# Fitting a helical minibinder to an Rpn family protein

How does a small protein grip a surface that is partly oily, partly charged and in places almost bare backbone? That is the problem posed by this site on an Rpn family recombination-promoting nuclease/putative transposase from Heyndrickxia. It is mostly helical, with glycines lying among aliphatic side chains, methionines and charged groups. A binder must cover nonpolar surface while finding partners for any polar groups it removes from water.

Target sequence: MNEQEVLDAIKEWENLSANRENKVLYEARLKFLRDQLANIRGEREEGLKEGIQKGIEEGRQKGIEEGVQIAIKKMLSKGTAPETIADMLDYPLEEIKKIQREIERGH

Starting binder, 85 residues: SGEEEEARRKIREFIRLAKQAQRALRRGDIKRGKELLAEVIKVYEELEELKEYVTEEEMDAAEIAIQLLKYLIRFNERYEELAAQ

Predicted complex (target, then binder):
């Protein structure tokens, strides 16, 4: 995901919290949509439901890791020391040094 | 100087809070992640006031760390929406 998507997320959150007049309607729309989806999914077998939930969680963890690696590369491009990156991002120093070497080999 | 020591303390506080926010967001705790991000941003604003005692590399890293936290929040929100359906 890119920086614009992060900014859009903050804007959406601010708009939701600021719009008191629409809060009840917003929650009613979410409940309606969730009920419709639950009815569709409720006709599926339990085994498929479990597989979908596992896939969703695995995708979430992979997306988190990809975001962290993008941040590491940006910090390296700005001259931040690997030790500082490891501390700020709670990430293994040796993995950061590996990324740095890969960037240097990429021409 | 007193300002240099204050800047070092704020950097350590920034790092501590950013780590806590990342850990919350890695476990999917969006509410806690947002609370911690608000504190991280406050400390970042204090660091900007002390920027002559902070390196450009440190300020750049702090800004990128904030960008990462915002990304993790949005990413978790999208997956929470999917999981709720």
């Amino acid at each position: 995901m890119n920086e614009q998507e992060v900014l859009d997320a903050i804007k959406e959150w601010e708009n939701l919290s600021a719009n008191r007049e629409n809060k009840v309607l917003y929650e009613a729309r979410l409940k309606f949509l969730r009920d419709q989806l639950a009815n569709i999914r409720g006709e599926r077998e339990e085994g498929l439901k479990e597989g979908i939930q596992k896939g969703i969680e695995e995708g979430r963890q992979k997306g988190i890791e990809e975001g962290v690696q993008i941040a590491i590369k940006k910090m390296l491009s700005k001259g931040t020391a690997p030790e500082t990156i490891a501390d700020m991002l709670d990430y293994p120093l040796e993995e950061i040094k590996k990324i740095q070497r890969e960037i240097e080999r990429g021409h | 100087s007193g300002e240099e020591e204050e800047a070092r303390r704020k950097i350590r506080e920034f790092i501590r809070l950013a780590k806590q926010a990342q850990r919350a967001l890695r476990r999917g705790d969006i509410k806690r992640g947002k609370e911690l991000l608000a504190e991280v941003i406050k400390v970042y604003e204090e660091l900007e006031e002390l920027k002559e005692y902070v390196t450009e590399e440190e300020m750049d890293a702090a800004e990128i760390a904030i960008q990462l936290l915002k990304y993790l929040i949005r990413f978790n929100e999208r997956y929470e929406e999917l999981a709720a359906q």

The binder meets the target through its first and third helices. All structures and outcomes here come from computation, and none from experiment.

## Design 1: Ile64 to Trp

Assuming the binder acquires Ile64 to Trp, the complex is predicted to be far less stable. In the starting design, this third-helix isoleucine nestles against target Ala71, Lys74 and Met75. The variant cannot be placed reliably on the target, so its contacts are unknown, but an indole ring is plausibly too bulky for that space. The starting design remains the running best.

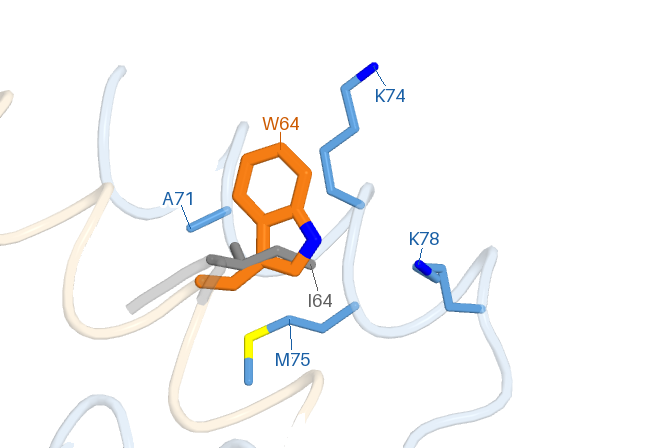
Binder Ile64 to Trp, with the old side chain gray, the new one orange, and target Ala71, Lys74, Met75 and Lys78 blue. Throughout, dashed lines are the polar contacts of just the one model drawn; the discussion ignores those that don't recur across predictions.

## Design 2: Arg23 to Tyr and Asn76 to Asp

Here Arg23 to Tyr and Asn76 to Asp are examined, and predicted binding is greatly diminished. Binder Arg23, in the first helix, forms a salt bridge with target Asp90, while binder Asn76, in the third, hydrogen-bonds to target Arg60. No dependable arrangement emerges for the variant. Tyrosine cannot supply the lost positive charge, although aspartate could in principle still pair with arginine. The effects cannot be separated, and both changes are dropped.

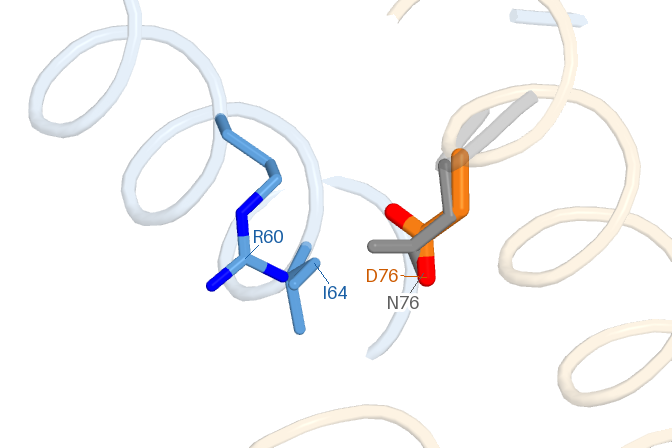
Binder Asn76 to Asp, overlaid on the earlier pose beside target Arg60 and Ile64.

## Design 3: Leu68 to Gln and Arg74 to Ser

The binder with Leu68 to Gln and Arg74 to Ser is a far weaker predicted hit than the running best. On its third helix, Leu68 rests against target Gly67, Val68 and Ala71, whereas binder Arg74 has no lasting target partner. Burying an amide on that nonpolar patch could be costly, but the changes come together and the variant's placement is uncertain. Neither is kept.

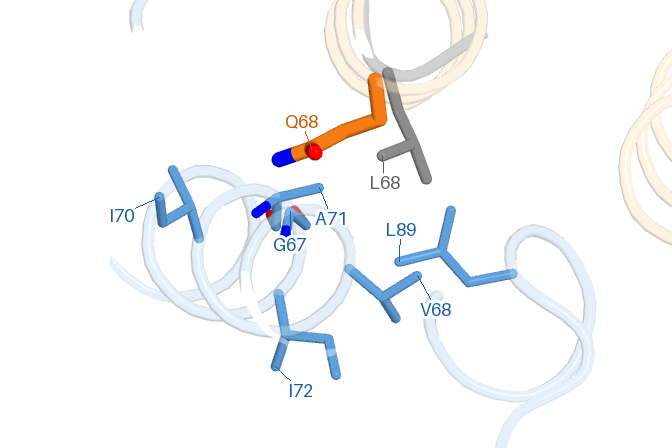
Binder Leu68 to Gln, overlaid on the earlier pose near target Gly67, Val68, Ala71 and Leu89.

## Design 4: Ile64 to Ala and Phe75 to Gly

Think of Ile64 to Ala with Phe75 to Gly as a large downgrade to predicted binding. Binder Ile64 covers target Ala71, Lys74 and Met75, and binder Phe75, further along the third helix, covers target Arg60, Gly63 and Ile64. No convincing complex is modelled afterwards. Both changes remove nonpolar surface, and glycine may also loosen the helix, so either could contribute. The pair is discarded.

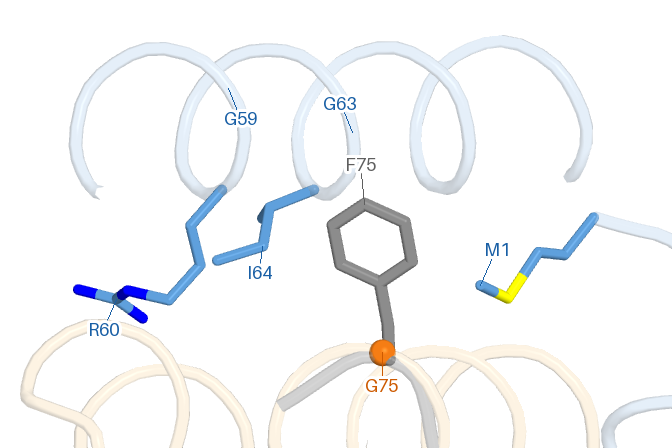
Binder Phe75 to Gly, overlaid on the earlier pose near target Gly59, Arg60, Gly63 and Ile64.

## Design 5: Ala83 to Asn

With Ala83 to Asn, predicted binding persists about unchanged relative to the running best. Near the end of the third helix, alanine only grazes target Ile56, while asparagine rests against it more fully. The added contact brings no evident benefit, and alanine stays.

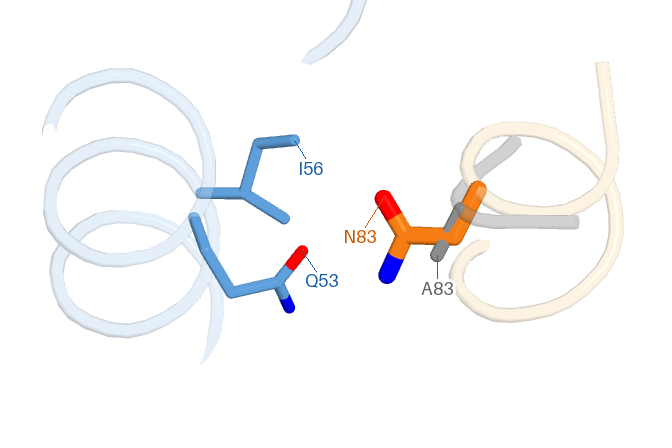
Binder Ala83 to Asn near target Gln53 and Ile56, with the old binder overlaid on the new pose.

## Design 6: Lys70 to Ala and Leu72 to Ala

Lys70 to Ala and Leu72 to Ala in the binder: a far poorer predicted binder than the running best. From the third helix, the lysine reaches target Val6 and Ile10, and the leucine meets target Ile64. The variant has no trustworthy placement. Alanines are probably too short to preserve this packing, though which loss matters more is unresolved. Both original residues stay.

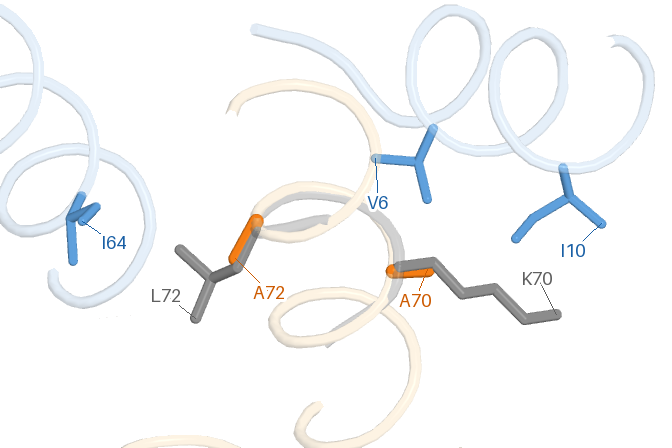
Binder Lys70 to Ala and Leu72 to Ala, overlaid on the earlier pose with target Val6, Ile10 and Ile64.

## Design 7: Ala84 to Val

Assuming the binder acquires Ala84 to Val, the complex is expected to be about as stable as before. Alanine, at the tip of the third helix, brushes target Arg41; valine finds no steady partner. Binder Gln22 also loses its hydrogen bond to the backbone of target Leu89, apparently at little cost. The change is not adopted.

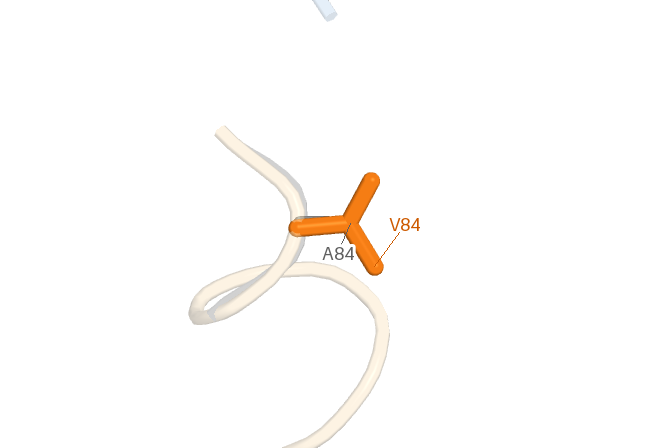
Binder Ala84 to Val, with the old binder overlaid on the new pose and no target residue close enough to draw.

## Design 8: Ala18 to Ser

Here Ala18 to Ser is examined, and predicted binding is enhanced. This first-helix alanine scarcely reaches target Met88, but serine hydrogen-bonds to that residue's backbone. A hydroxyl adds little bulk, so it probably satisfies a polar group without crowding the interface.

Elsewhere, binder Arg23, Leu68 and Phe75 gain packing against target Asp90, Leu89 and Arg29 respectively, while binder Gln22 loses its bond to the backbone of target Leu89. This design becomes the running best.

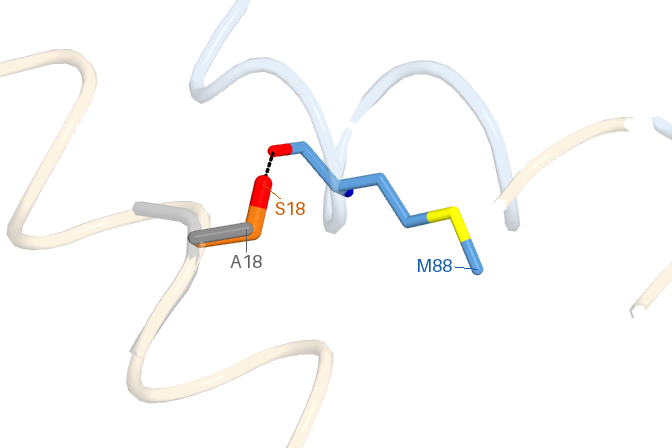
Binder Ala18 to Ser beside target Met88, with the old binder overlaid on the new pose.

## Design 9: Ile15 to Val and Arg23 to His

The binder with Ile15 to Val and Arg23 to His is a far weaker predicted hit than the running best. Both sit in the first helix. Valine retains isoleucine's contacts with target Asp87 and Met88, but histidine, shorter than arginine and mostly neutral, loses the packing and salt bridge with target Asp90. The hydrogen bond from binder Ser18 also disappears. A new salt bridge between binder Glu80 and target Arg60 apparently cannot compensate. This design alone cannot apportion the loss, and neither change is kept.

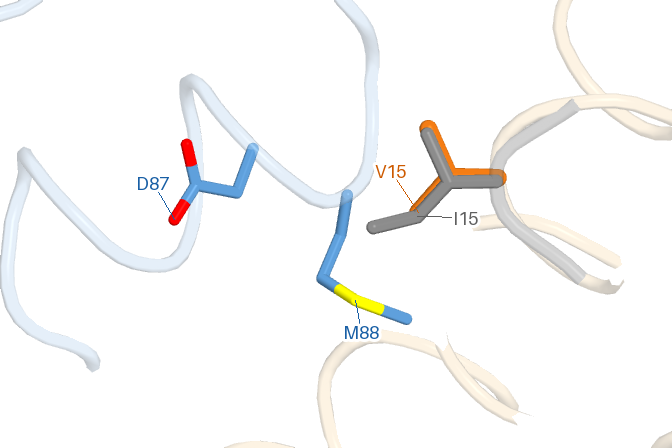
Binder Ile15 to Val near target Asp87 and Met88, with the old binder overlaid on the new pose.

## Design 10: Arg26 to Thr

Think of Arg26 to Thr as a downgrade to predicted binding. This first-helix arginine bonds through its backbone to target Arg60 and Gln61. Its side chain hydrogen-bonds to the backbone of target Leu89 and Asp90 and forms a salt bridge with the latter. Threonine keeps only the bond to target Arg60, and the binder shifts. In this arrangement, arginine's reach and charge seem useful, and it stays.

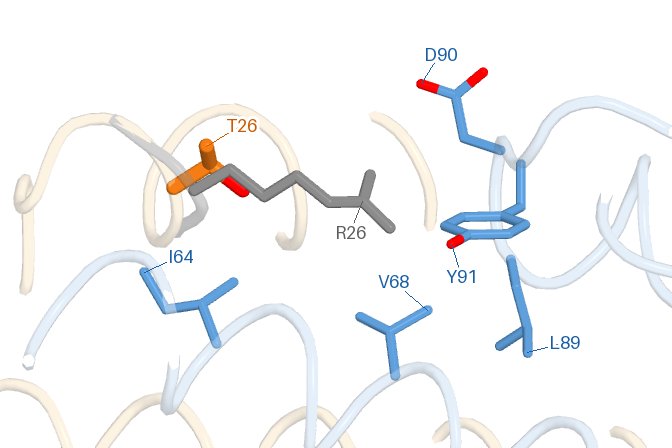
Binder Arg26 to Thr with target Ile64, Val68, Leu89, Asp90 and Tyr91.

## Design 11: Arg27 to Glu and Leu68 to Val

With Arg27 to Glu and Leu68 to Val, predicted binding deteriorates relative to the running best. Binder position 27, in the first helix, only skims target Arg60 with either side chain. At binder position 68, leucine spans target Val68, Ala71 and Leu89, while valine reaches only the last. Reduced packing is a plausible cause, although the charge reversal near a target arginine may contribute. Both changes are dropped.

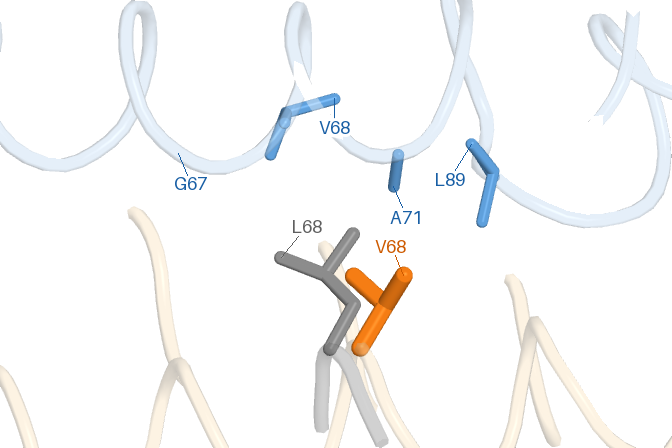
Binder Leu68 to Val with target Gly67, Val68, Ala71 and Leu89.

## Design 12: Leu25 to Glu

Leu25 to Glu in the binder: predicted to be on par with the running best. Both versions of this first-helix residue make only glancing contact with target Arg60 and Ile64. Glutamate forms no salt bridge, a reminder that nearby opposite charges need not pair. Leucine stays.

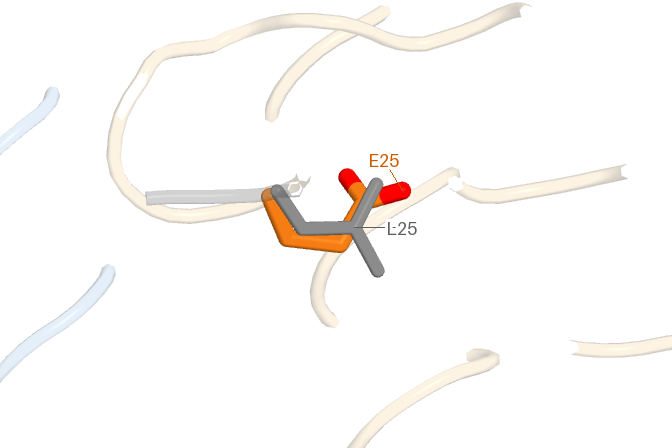
Binder Leu25 to Glu, with no target residue close enough to draw.

## Design 13: Ala61 to Arg

Assuming the binder acquires Ala61 to Arg, the complex is predicted to be less stable. This third-helix alanine sits against target Thr80 and Met88, and arginine additionally reaches target Thr84. However, the binder shifts, losing its Ser18 hydrogen bond and the packing of its Phe14 and Ile15 against target Met88 and Asp87 respectively. Although other contacts form, accommodating the long side chain seems to cost more than it returns. Alanine is retained.

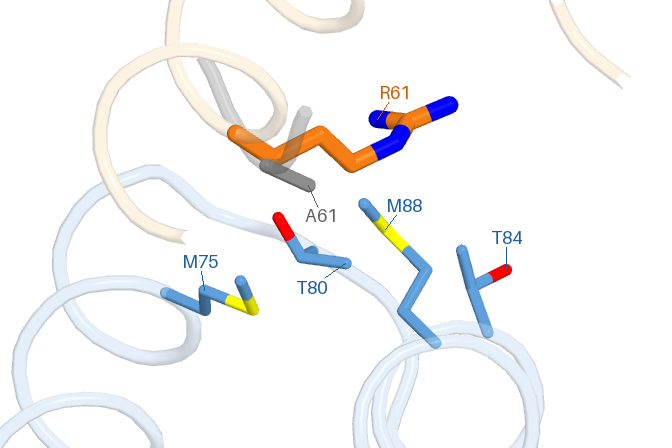
Binder Ala61 to Arg with target Met75, Thr80, Thr84 and Met88.

## Design 14: Ile15 to Val

Here Ile15 to Val is examined alone, and predicted binding is diminished. Valine, one carbon smaller, keeps contact with target Asp87 but here loses target Met88. That contact survives in design 9, so the safer inference is that valine fills the space less well. The larger decline in that design also suggests that Arg23 to His carries its own cost. Isoleucine stays.

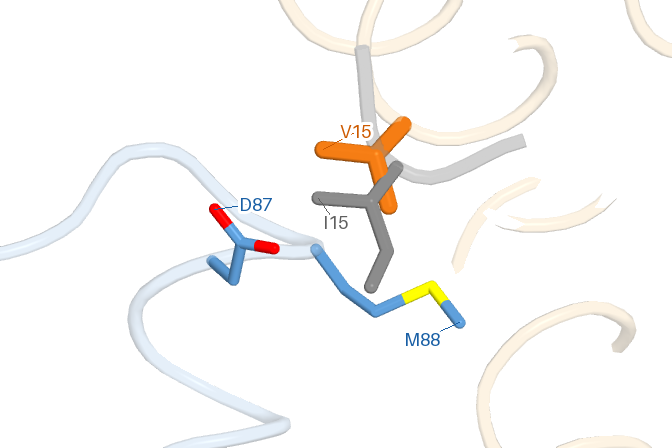
Binder Ile15 to Val with target Asp87 and Met88.

## Design 15: Gln67 to Arg

The binder with Gln67 to Arg is predicted to be a comparable hit to the running best. This third-helix glutamine hydrogen-bonds to target Lys74, whereas arginine makes no persistent contact. That bond therefore appears dispensable. The change is not carried forward.

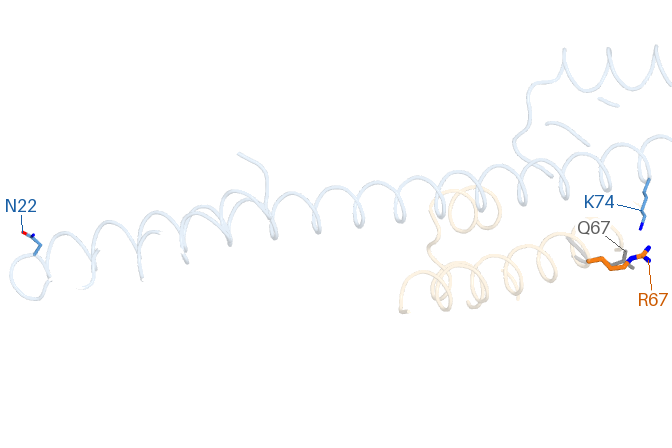
Binder Gln67 to Arg with target Asn22 and Lys74.

## Design 16: Gln67 to Glu and Phe75 to Leu

Think of Gln67 to Glu with Phe75 to Leu as a large upgrade to predicted binding. Glutamate gives up glutamine's hydrogen bond to target Lys74 and has no steady partner here. Leucine keeps phenylalanine's contacts with target Gly63 and Ile64 but releases target Arg29 and Arg60.

The binder shifts: its Tyr71 now lies against target Gly63 and hydrogen-bonds to that backbone, and its Tyr79 settles onto target Gly59, while some other contacts lapse. Perhaps the smaller leucine permits a closer fit to the glycine-rich helix, and glutamate may suit the nearby lysine's charge. Neither change is tested alone, so neither takes the credit. Both join Ser18 in the running best.

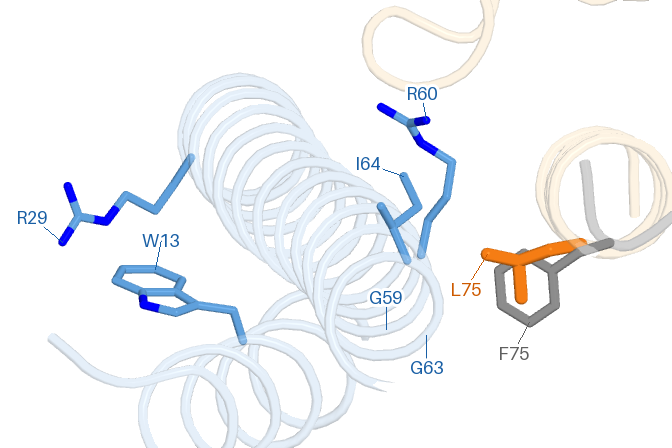
Binder Phe75 to Leu with target Trp13, Arg29, Gly59, Arg60, Gly63 and Ile64.

## Design 17: Arg26 to Thr

With Arg26 to Thr made on this running best, predicted binding persists about unchanged. Threonine keeps the backbone hydrogen bond to target Arg60 and loses arginine's bond to the backbone of target Leu89. Unlike in design 10, there is no salt bridge with target Asp90 to lose, which may explain why the same change is now tolerated. Arginine is nevertheless retained.

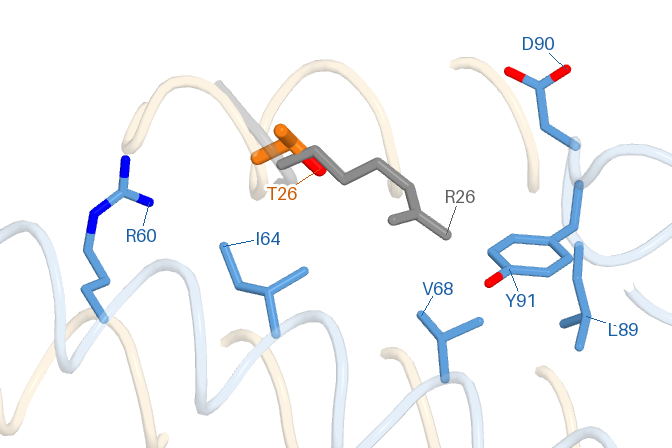
Binder Arg26 to Thr with target Arg60, Ile64, Leu89 and Asp90.

## Design 18: Ile64 to Phe

Ile64 to Phe in the binder: predicted to bind more poorly than the running best. The ring keeps contact with target Lys74 and Met75 but trades target Ala71 for Lys78, which binder Asp60 no longer touches. Together with design 1, this suggests that aromatic bulk fits the patch less well than a compact, branched chain. Isoleucine stays.

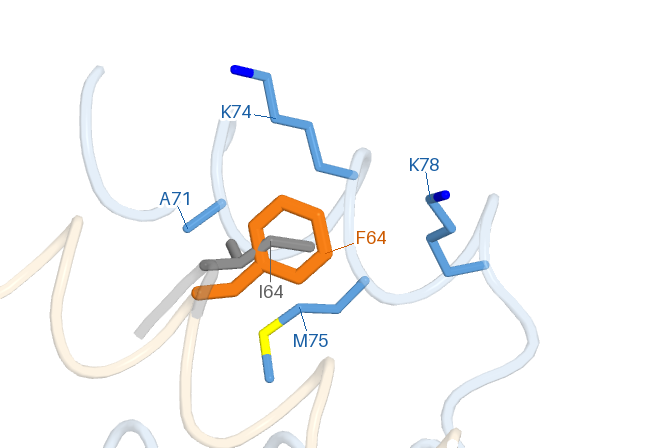
Binder Ile64 to Phe with target Ala71, Lys74, Met75 and Lys78.

## Design 19: Gln22 to Val

Assuming the binder acquires Gln22 to Val, the complex is predicted to be more stable. Both side chains lean from the first helix onto target Leu89. Glutamine makes no hydrogen bond to the target in the running best, so a nonpolar replacement plausibly suits this contact better. Binder Lys19 also gains a salt bridge with target Asp87 and a backbone-to-backbone hydrogen bond with target Met88, and the backbone of binder Arg26 regains its bond to target Gln61. The change is kept.

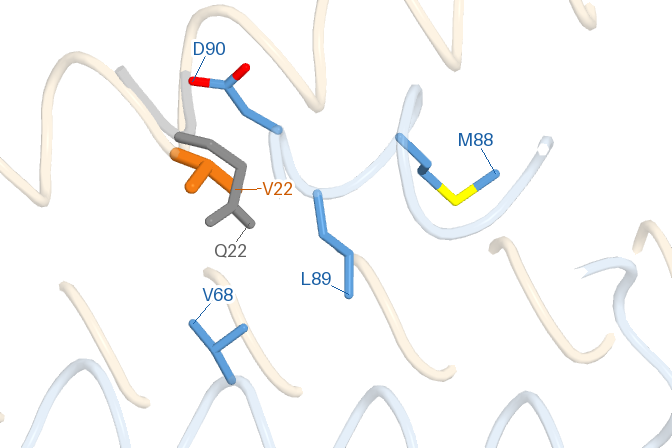
Binder Gln22 to Val with target Val68, Met88, Leu89 and Asp90.

## The overall best design

Design 19 is the overall best, with far better predicted binding than the start. It carries Ala18 to Ser, Gln22 to Val, Gln67 to Glu and Phe75 to Leu. Its interface is modelled with confidence and includes salt bridges from binder Glu67 to target Lys74 and from binder Arg26 to target Glu65.

Final sequence: SGEEEEARRKIREFIRLSKQAVRALRRGDIKRGKELLAEVIKVYEELEELKEYVTEEEMDAAEIAIELLKYLIRLNERYEELAAQ

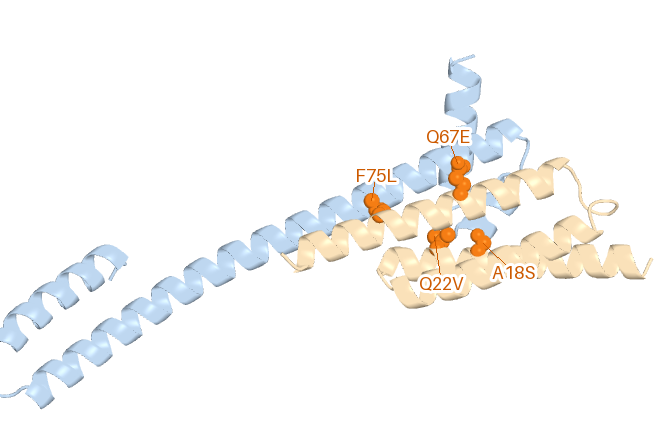
The whole final complex, with the target pale blue, the binder pale orange and side chains that differ from the start as orange spheres.

## What this target wants from a binder

The predictions favor a stripe of medium-sized aliphatic side chains along the binder's third helix: Ile64, Leu68, Leu72 and Leu75, covering the target helix from Gly63 to Met75. The evidence for the leucines comes from paired changes. Beside them, binder Tyr71 and Tyr79 meet backbone exposed by target glycines, and binder position 61 does better small.

On the binder's first helix, they favor Ile15 against target Asp87 and Met88, a small hydroxyl at binder position 18 for the backbone of target Met88, and nonpolar Val22 against target Leu89. Binder Lys19 and Arg23 supply positive partners for target Asp87 and Asp90.

The predictions argue against aromatic rings at binder position 64, arginine at 61 and a shorter chain at 15. Less directly, they discourage removing the charge at binder position 23, trimming the stripe to very small residues or making it polar. Arginine at binder position 26 is the safer choice, though its predicted value depends on how the rest of the binder sits.